The target, a YopX protein domain-containing protein from Tissierellia, presents a surface on which aromatic rings are interspersed with aspartates. A binder has to cover the rings while leaving the carboxylates either hydrated or paired with a polar partner. Here a helical minibinder of 63 residues meets that surface. All structures are models, and every gain or loss in binding is a computational judgment rather than a measurement.

Target sequence: MGKIYAHTYISEEVDLRCQMVRFLVEESDGYKVAFPEEQFKDDDAFYNGYDLLKTDDAKKVGEDNDGFSKWETWQGELDDDKKVKLICYLSEYPIYNIIFTKNGEDIYQINDFRNLYSFSESALNKLQSAFPDLDYFIFK

Starting binder: SKPLDLYKMDAEEAARELAKFAKENGASQDVISYIEELAVMEDKPEAYIRVVSAYTKLLRQLQ

Backbone model:
């Protein structure tokens, strides 16, 4: 797993959010998505993207227990059709936790719906070039 | 309940303050134990991110 390098937020402004979502998906050829094993306190938002991303061809690659639930992580590929569907979905509905991958490496992660992490200086530089007016924090 | 200002804290301090907040607001022992384990996690950026995420989940449950 890649080390978290930097943080920003996905914009709440609709046009910029849609541009950011398109950027993330278009930089990727795969994903890792986390869902809780059971209903999370009547909050369906943690299952956003379930039907689109937890498909028969997705492969379970991890588990985590955060005291609230057992979370299972599923890995899949992004072909052209799924990219279009995911861009449209993320433009309208936030997903709790999705990692964008390319060539098997983690490049970006949305966590807690709006936190956007970059896993390398190269990934951050591409993100900053596309969205220079956001606030970025680089971890030590 | 009063909001925590996690941005002024390092990962260990944030985890310990969140554990205290969780206890004060009646969180389960499973949640409290998870947060307390974050205070000793070696990967400090990962620990901090998990503390922030746990705080958001607690706030959503308290609604």
């Amino acid at each position: 797993m890649g080390k978290i390098y930097a943080h920003t937020y996905i914009s709440e402004e609709v046009d910029l959010r849609c541009q950011m979502v398109r950027f993330l998906v278009e930089e990727s050829d795969g994903y890792k998505v986390a869902f809780p094993e059971e209903q999370f306190k009547d909050d369906d938002a943690f299952y956003n993207g379930y039907d689109l991303l937890k498909t028969d061809d997705a492969k379970k690659v991890g588990e985590d227990n955060d005291g609230f639930s057992k979370w299972e992580t599923w890995q899949g590929e992004l072909d052209d059709d799924k990219k279009v569907k995911l861009i449209c979905y993320l433009s309208e509905y936030p997903i709790y936790n999705i990692i964008f991958t390319k060539n098997g490496e983690d490049i970006y992660q949305i966590n807690d719906f709006r936190n956007l992490y970059s896993f390398s200086e190269s990934a951050l530089n591409k993100l900053q070039s596309a969205f220079p007016d956001l606030d970025y924090f680089i971890f030590k | 309940s009063k909001p925590l200002d996690l941005y002024k804290m390092d990962a260990e301090e944030a985890a310990r303050e969140l554990a205290k907040f969780a206890k004060e607001n009646g969180a389960s022992q499973d949640v409290i134990s998870y947060i307390e384990e974050l205070a000793v996690m070696e990967d400090k950026p990962e620990a901090y991110i998990r503390v922030v995420s746990a705080y958001t989940k607690l706030l959503r449950q308290l609604q």

In the starting model, the binder's third helix runs along the site, from Pro45 against target Phe139 to Gln61 against target Phe68. Its second helix lays Val31 and Tyr34 on the target segment from Asn65 to Phe68. Each design modifies the current lead and is compared with it, and substitutions always refer to the binder.

## Design 1: Positions 7 and 56

Y7R/T56Y is a far better predicted binder and becomes the current lead. In the binder's early loop, Tyr7 only grazes target Tyr9, whereas arginine pairs with Asp135 and lies against Phe137. On helix 3, Thr56 hydrogen-bonds to target Asp112; tyrosine gives up that bond but covers Tyr96, Asp112 and Phe113, while binder Ser53 takes over bonding to the aspartate. Both substitutions plausibly help, though their shares cannot be separated.

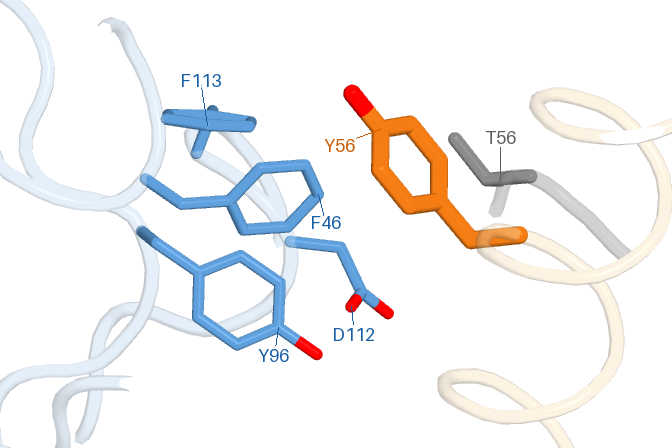
T56Y beside target Phe46, Tyr96, Asp112 and Phe113, with the old side chain gray, the new one orange and target residues blue. Here and below, any dashes link polar atoms that lie close in one sampled model; the text follows the consensus of the predictions, so the two can differ.

## Design 2: Positions 8, 40, 51 and 61

With K8G/V40E/V51A/Q61L the modelled interaction gets stronger, and all four are carried forward. Near the end of helix 3, Gln61 rests on target Phe68, and leucine reaches Phe40 as well. A nonpolar side chain between two rings is the likeliest explanation, although it is not isolated here. Binder Gly8 only brushes target Phe137, and positions 40 and 51 stay clear of the target.

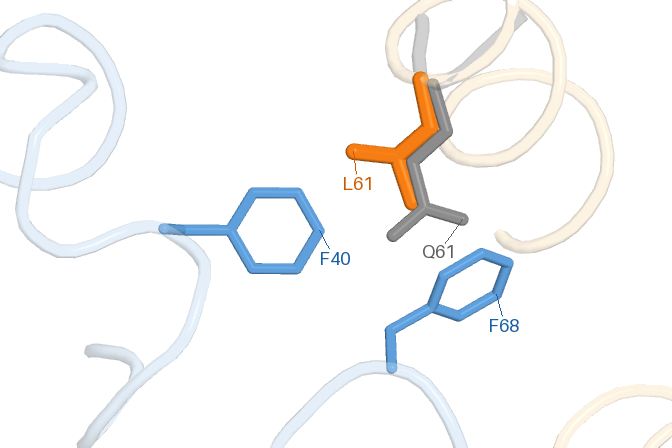
Q61L with target Phe40 and Phe68.

## Design 3: The end of helix 3

The calculation strongly disfavors K57F/L58F/R60L/L61M and finds no reliable bound arrangement. In the current lead, binder Lys57 and Arg60 each do two jobs, lying against target phenylalanines while pairing with Asp66 and Asp43, respectively. Their nonpolar replacements cannot form those salt bridges, which may be decisive, although the leucines on target Phe68 change too.

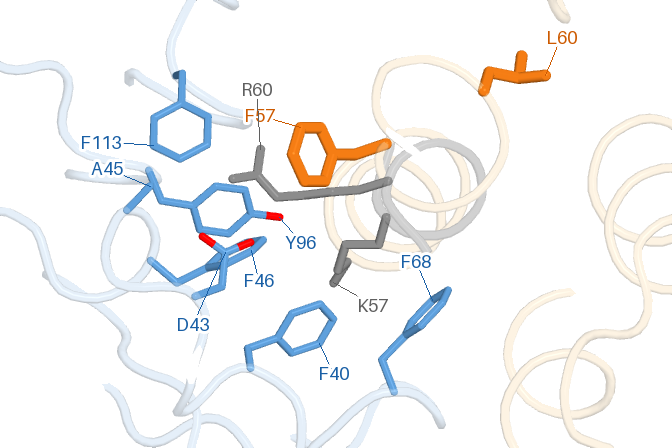
K57F/R60L laid onto the earlier pose, with target Phe40, Asp43, Phe46, Phe68 and Tyr96.

## Design 4: Positions 44, 46, 56 and 61

K44S/E46D/Y56E/L61Q is expected to be a weaker binder and is set aside. Binder Glu56 finds a salt bridge to target Arg114 and a hydrogen bond to Asn115, but it leaves Tyr96 and Phe113 and brings negative charge close to Asp112. Binder Gln61 loses target Phe40, and positions 44 and 46 remain out of contact. The new polar interactions apparently fail to repay the lost aromatic packing.

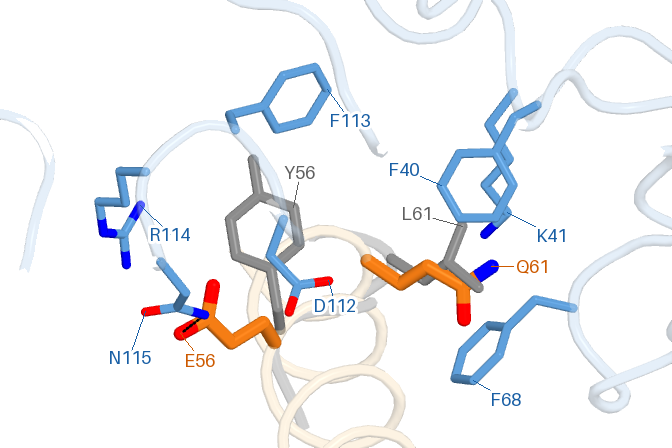
Y56E/L61Q with target Phe40, Phe68, Asp112, Phe113, Arg114 and Asn115.

## Design 5: Positions 49 and 54

I49M/A54V is a poorer predicted binder. On helix 3, Ile49 sits against target Tyr117 and Phe119; methionine keeps the tyrosine but trades Phe119 for Ile4, Gln109 and Asn111. Binder Val54 meets target Phe68 more fully than alanine does. Elsewhere, binder Arg7 loses its salt bridge to target Asp135, which may outweigh the added packing.

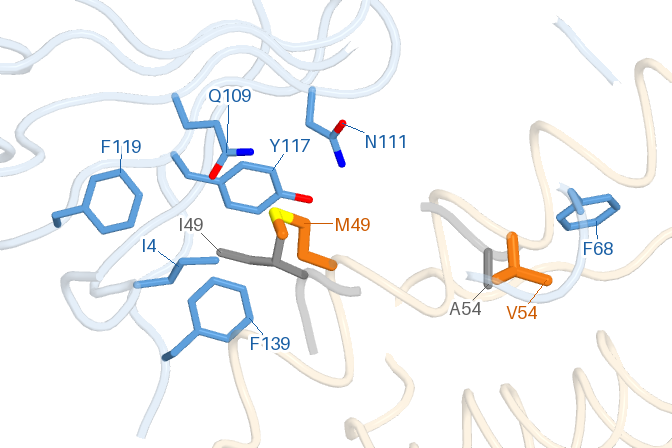
I49M/A54V with target Ile4, Phe68, Gln109, Asn111, Tyr117 and Phe119.

## Design 6: Positions 34, 48, 53 and 54

Y34R/Y48F/S53E/A54R is heavily disfavored by the calculation, which cannot place it convincingly. In the current lead, binder Tyr34 covers target Asn65 and Asp66, Tyr48 lies on Phe139, and Ala54 skims Phe68. Binder Ser53 hydrogen-bonds to target Tyr96 and Asp112, so glutamate there would put one carboxylate beside another. That is a reasonable suspect, as is the bulk of arginine at 54.

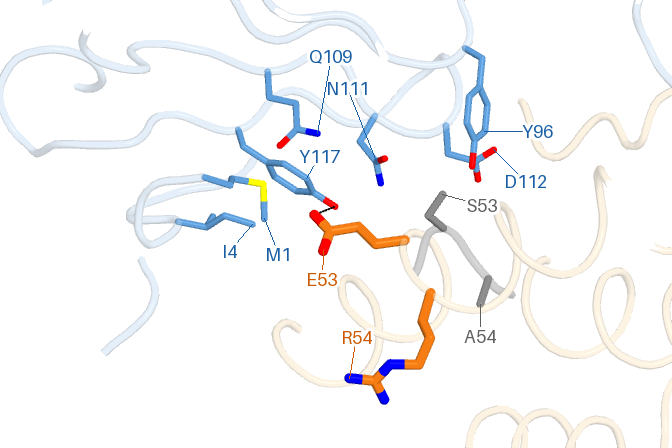
S53E/A54R with target Tyr96, Gln109, Asn111, Asp112 and Tyr117.

## Design 7: Position 53

S53Y alone makes the modelled interaction much weaker. The ring contacts target Tyr96, Asn97 and Asn111 and hydrogen-bonds to Gln109, but the serine's bonds to Tyr96 and Asp112 disappear. The whole binder shifts, separating its Arg7 from target Asp135, Tyr34 from Asn65 and Ile49 from Phe119. The tyrosine seems too large to fit without unseating the rest of the interface.

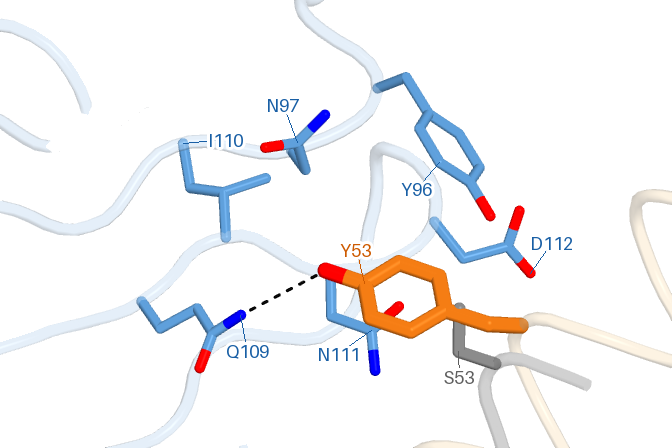
S53Y with target Tyr96, Asn97, Gln109, Asn111 and Asp112.

## Design 8: Positions 28, 44, 58 and 60

S28D/K44E/L58W/R60K is predicted to be a much weaker binder. Binder Lys60 still lies on target Phe46 but lacks arginine's salt bridge to Asp43, perhaps because it is shorter. Tryptophan at 58 reaches only target Phe68, as leucine already does. Binder Asp28 gives up a marginal touch on target Gly67, and position 44 stays unengaged. The missing salt bridge is the clearest loss.

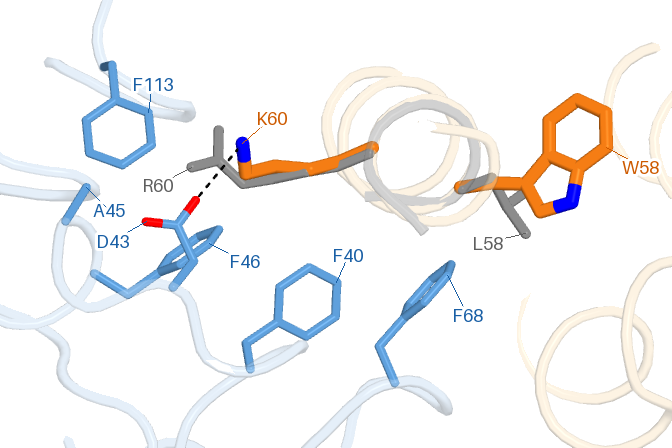
R60K/L58W with target Phe40, Asp43, Phe46 and Phe68.

## Design 9: Position 56

Y56K yields a far poorer predicted binder. Lysine might seem a natural partner for target Asp112, yet it lies against that residue without forming a salt bridge. The tyrosine's contacts with target Tyr96 and Phe113 are gone, as is the bond from binder Ser53 to Asp112. This single substitution suggests that the ring matters more here than complementary charge.

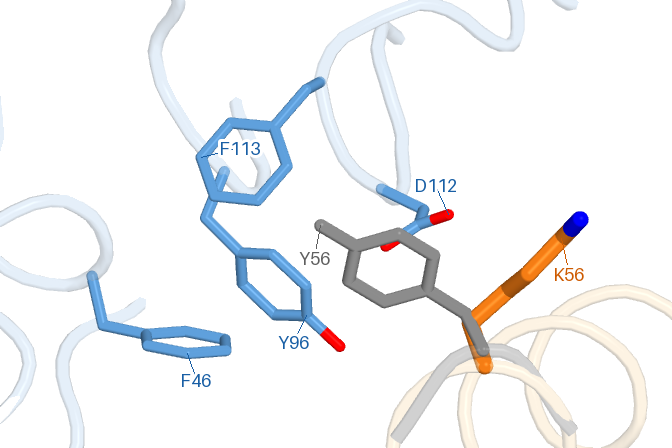
Y56K with target Phe46, Tyr96, Asp112 and Phe113.

## Design 10: Positions 8 and 46

For G8V/E46P, the modelled interaction gets considerably weaker. Neither new side chain holds a contact with the target, yet binder Tyr34 leaves target Asn65, Ile49 leaves Phe119, and Ser53 exchanges its bond to Tyr96 for one to Asn111. The effect is probably indirect: valine restricts a loop that glycine leaves flexible, and proline may disturb the start of helix 3.

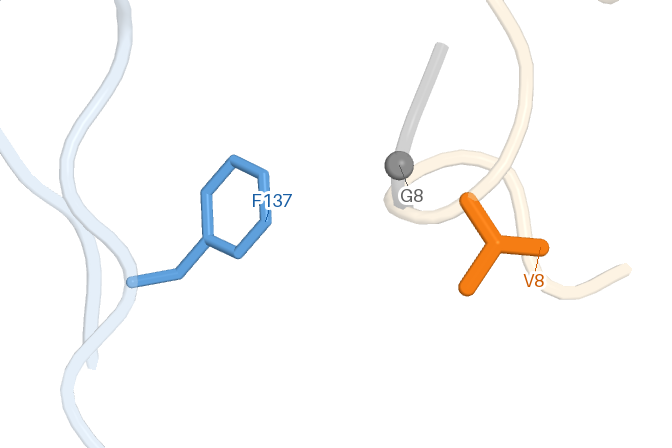
G8V with target Phe137.

## Design 11: Positions 8, 40, 56 and 61

The calculation disfavors G8K/E40T/Y56D/L61E by a wide margin. Binder Asp56 abandons target Tyr96 and Phe113 and sits near the like charge of Asp112, while Glu61 keeps Phe68 but loses Phe40. Positions 8 and 40 make no lasting contact, and the links from binder Arg7 to target Asp135 and from Ser53 to Asp112 both break. Carboxylates look like poor substitutes for side chains that cover rings.

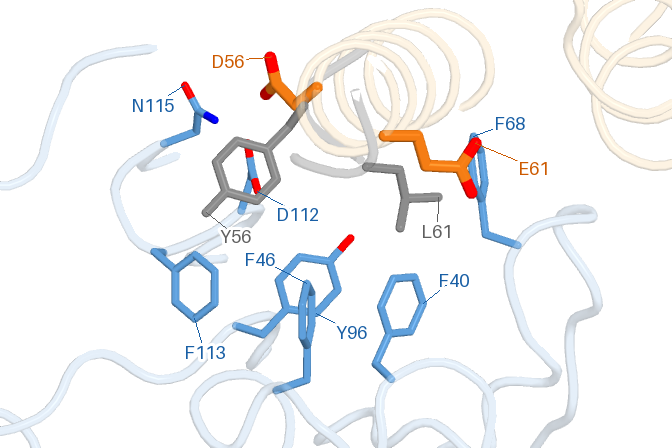
Y56D/L61E with target Phe40, Phe68, Tyr96, Asp112 and Phe113.

## Design 12: Positions 6, 44, 53 and 54

L6F/K44S/S53A/A54S is expected to bind more weakly. Without a hydroxyl, binder Ala53 merely brushes target Tyr96, Asn111 and Asp112. Serine at 54 skims target Phe68 just as alanine does, and positions 6 and 44 stay off the interface. Binder Tyr48 gains contacts with target His7 and Tyr117, apparently too little to offset the lost hydrogen bonds.

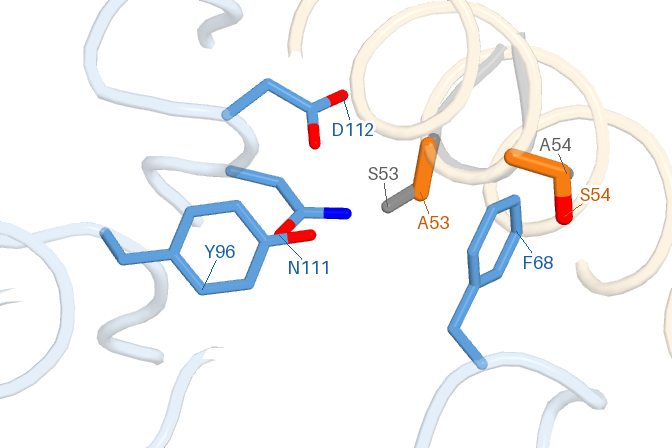
S53A/A54S with target Phe68, Tyr96, Asn111 and Asp112.

## Design 13: Positions 30, 48, 54 and 61

D30H/Y48P/A54W/L61M is a much poorer predicted binder, with no trustworthy model of the complex. Proline removes the ring that binder Tyr48 lays on target Phe139 and may kink helix 3, while tryptophan at 54 could crowd target Phe68. Binder Asp30, near target Gly67, and Leu61, on Phe40 and Phe68, also change, so the cause remains open.

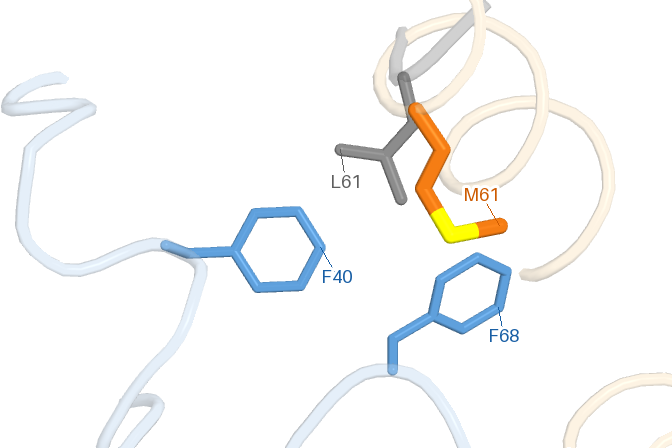
L61M laid onto the earlier pose, with target Phe40 and Phe68.

## Design 14: Positions 7, 44, 50 and 60

R7K/K44L/R50S/R60K greatly weakens the modelled interaction. Binder Lys7 and Lys60 remain on target Phe137 and Phe46 but no longer pair with Asp135 and Asp43, and Ser50 loses arginine's bridge to Asp64. Position 44 again contacts nothing, and helix 2 loses some of its packing. Positive charge alone seems insufficient; arginine's reach and broad guanidinium group probably matter.

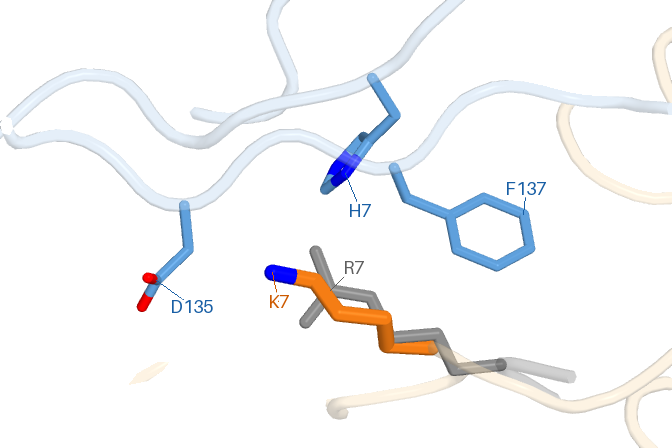
R7K with target His7, Asp135 and Phe137.

## Design 15: Positions 31, 46, 53 and 60

V31F/E46L/S53T/R60H is expected to be a far weaker binder, and its placement is uncertain. Phenylalanine adds bulk where binder Val31 meets target Gly67 and Phe68, and threonine adds a methyl group at the apparently tight position 53. Histidine, shorter and mostly neutral, is unlikely to replace binder Arg60 at target Asp43. Binder Glu46 has no contact to lose, but any of the others could be responsible.

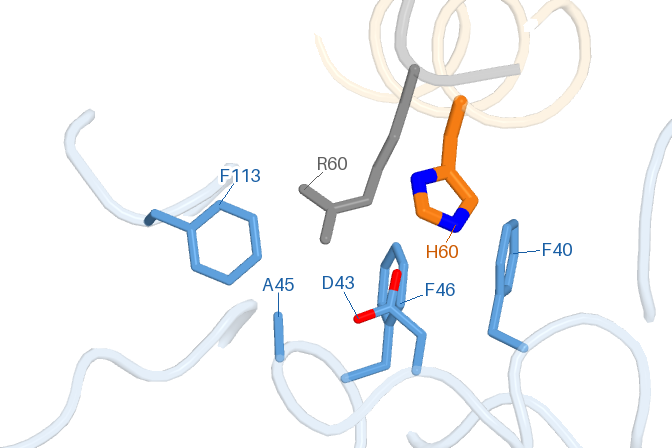
R60H with target Phe40, Asp43, Ala45, Phe46 and Phe113.

## Design 16: Position 55

Y55H is favored by the calculation and becomes the current lead. Neither tyrosine nor histidine at this helix 3 position engages the target. Elsewhere, binder Asp30 settles onto target Gly67 and Pro45 onto Phe139, while Ile49 leaves Phe119. A subtle adjustment within the binder is possible, but the contacts do not really explain the gain.

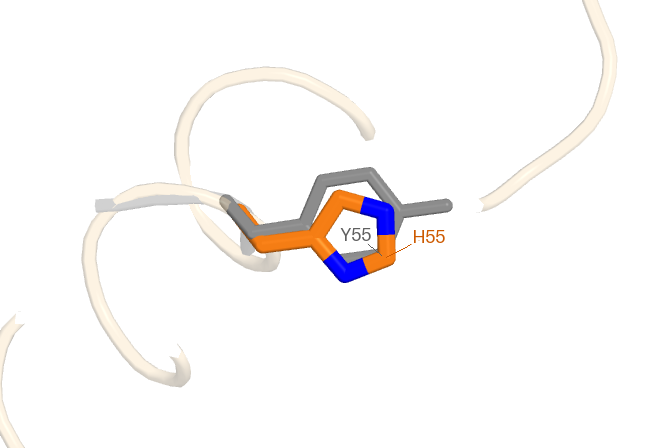
Y55H, with no target residue close enough to be drawn.

## Design 17: Position 45

With P45I the modelled interaction gets weaker, so proline stays. At the start of helix 3, Pro45 nestles against target Tyr5, Phe139 and Lys140; isoleucine keeps Tyr5 and reaches Lys3 but loses the other two. Binder Ile49 also moves from target Phe139 to Phe119. Proline's compact ring probably suits both this recess and the first turn of a helix.

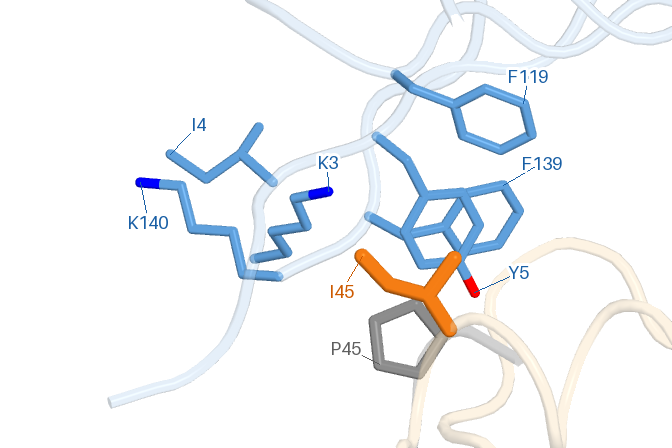
P45I with target Lys3, Tyr5, Phe139 and Lys140.

## Design 18: Positions 8 and 57

G8A/K57P is a far poorer predicted binder and has no dependable bound model. Proline removes the lysine that crosses target Phe40 and Phe68 to reach Asp66, and it interrupts backbone hydrogen bonding within helix 3. That seems a likelier cause than alanine in the loop near target Phe137, though the two are not separated.

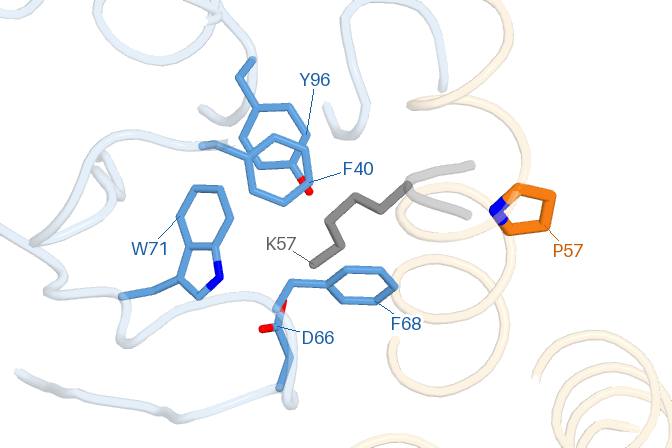
K57P laid onto the earlier pose, with target Phe40, Asp66, Phe68, Trp71 and Tyr96.

## What the target asks of a binder

The best design overall is design 16, carrying Y7R/K8G/V40E/V51A/Y55H/T56Y/Q61L. It is a far better predicted binder than the starting sequence, and its interface is modelled with confidence.

Final binder: SKPLDLRGMDAEEAARELAKFAKENGASQDVISYIEELAEMEDKPEAYIRAVSAHYKLLRLLQ

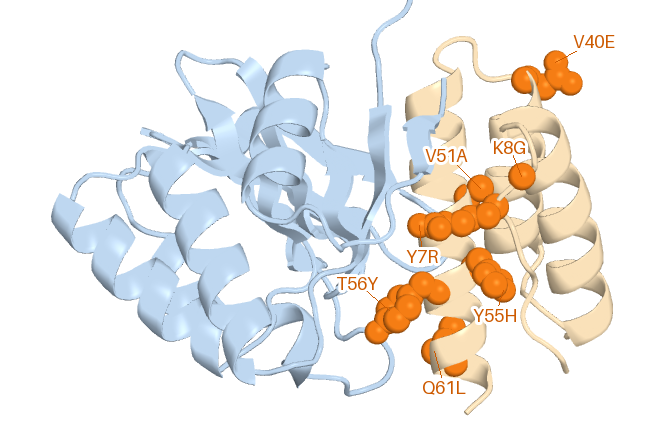
The final complex, with the target pale blue, the binder pale orange and side chains that differ from the start as orange spheres.

The predictions favor a helix that covers the target's rings, with long basic side chains reaching its aspartates. Binder Arg7, Arg50, Lys57 and Arg60 pair with target Asp135, Asp64, Asp66 and Asp43, respectively, and all but Arg50 also lie against phenylalanines. The evidence for these, as for Leu61 on target Phe40 and Phe68, comes from combined substitutions.

Single substitutions speak more directly. They favor binder Tyr56 over target Tyr96 and Phe113, the small Ser53 bonding to Tyr96 and Asp112, and Pro45 against Tyr5 and Phe139. Histidine is preferred at binder position 55, for unclear reasons. Binder Tyr48 and Ile49 around target Phe139, and Val31, Tyr34 and Leu58 along the segment from Asn65 to Phe68, supply further packing.

The calculations argue against charge of either sign at binder position 56, bulk at 53, polar residues at 61, lysine in place of the interface arginines, and new prolines in helix 3. Above all, they tend to disfavor new contacts that come at the expense of existing salt bridges or aromatic packing.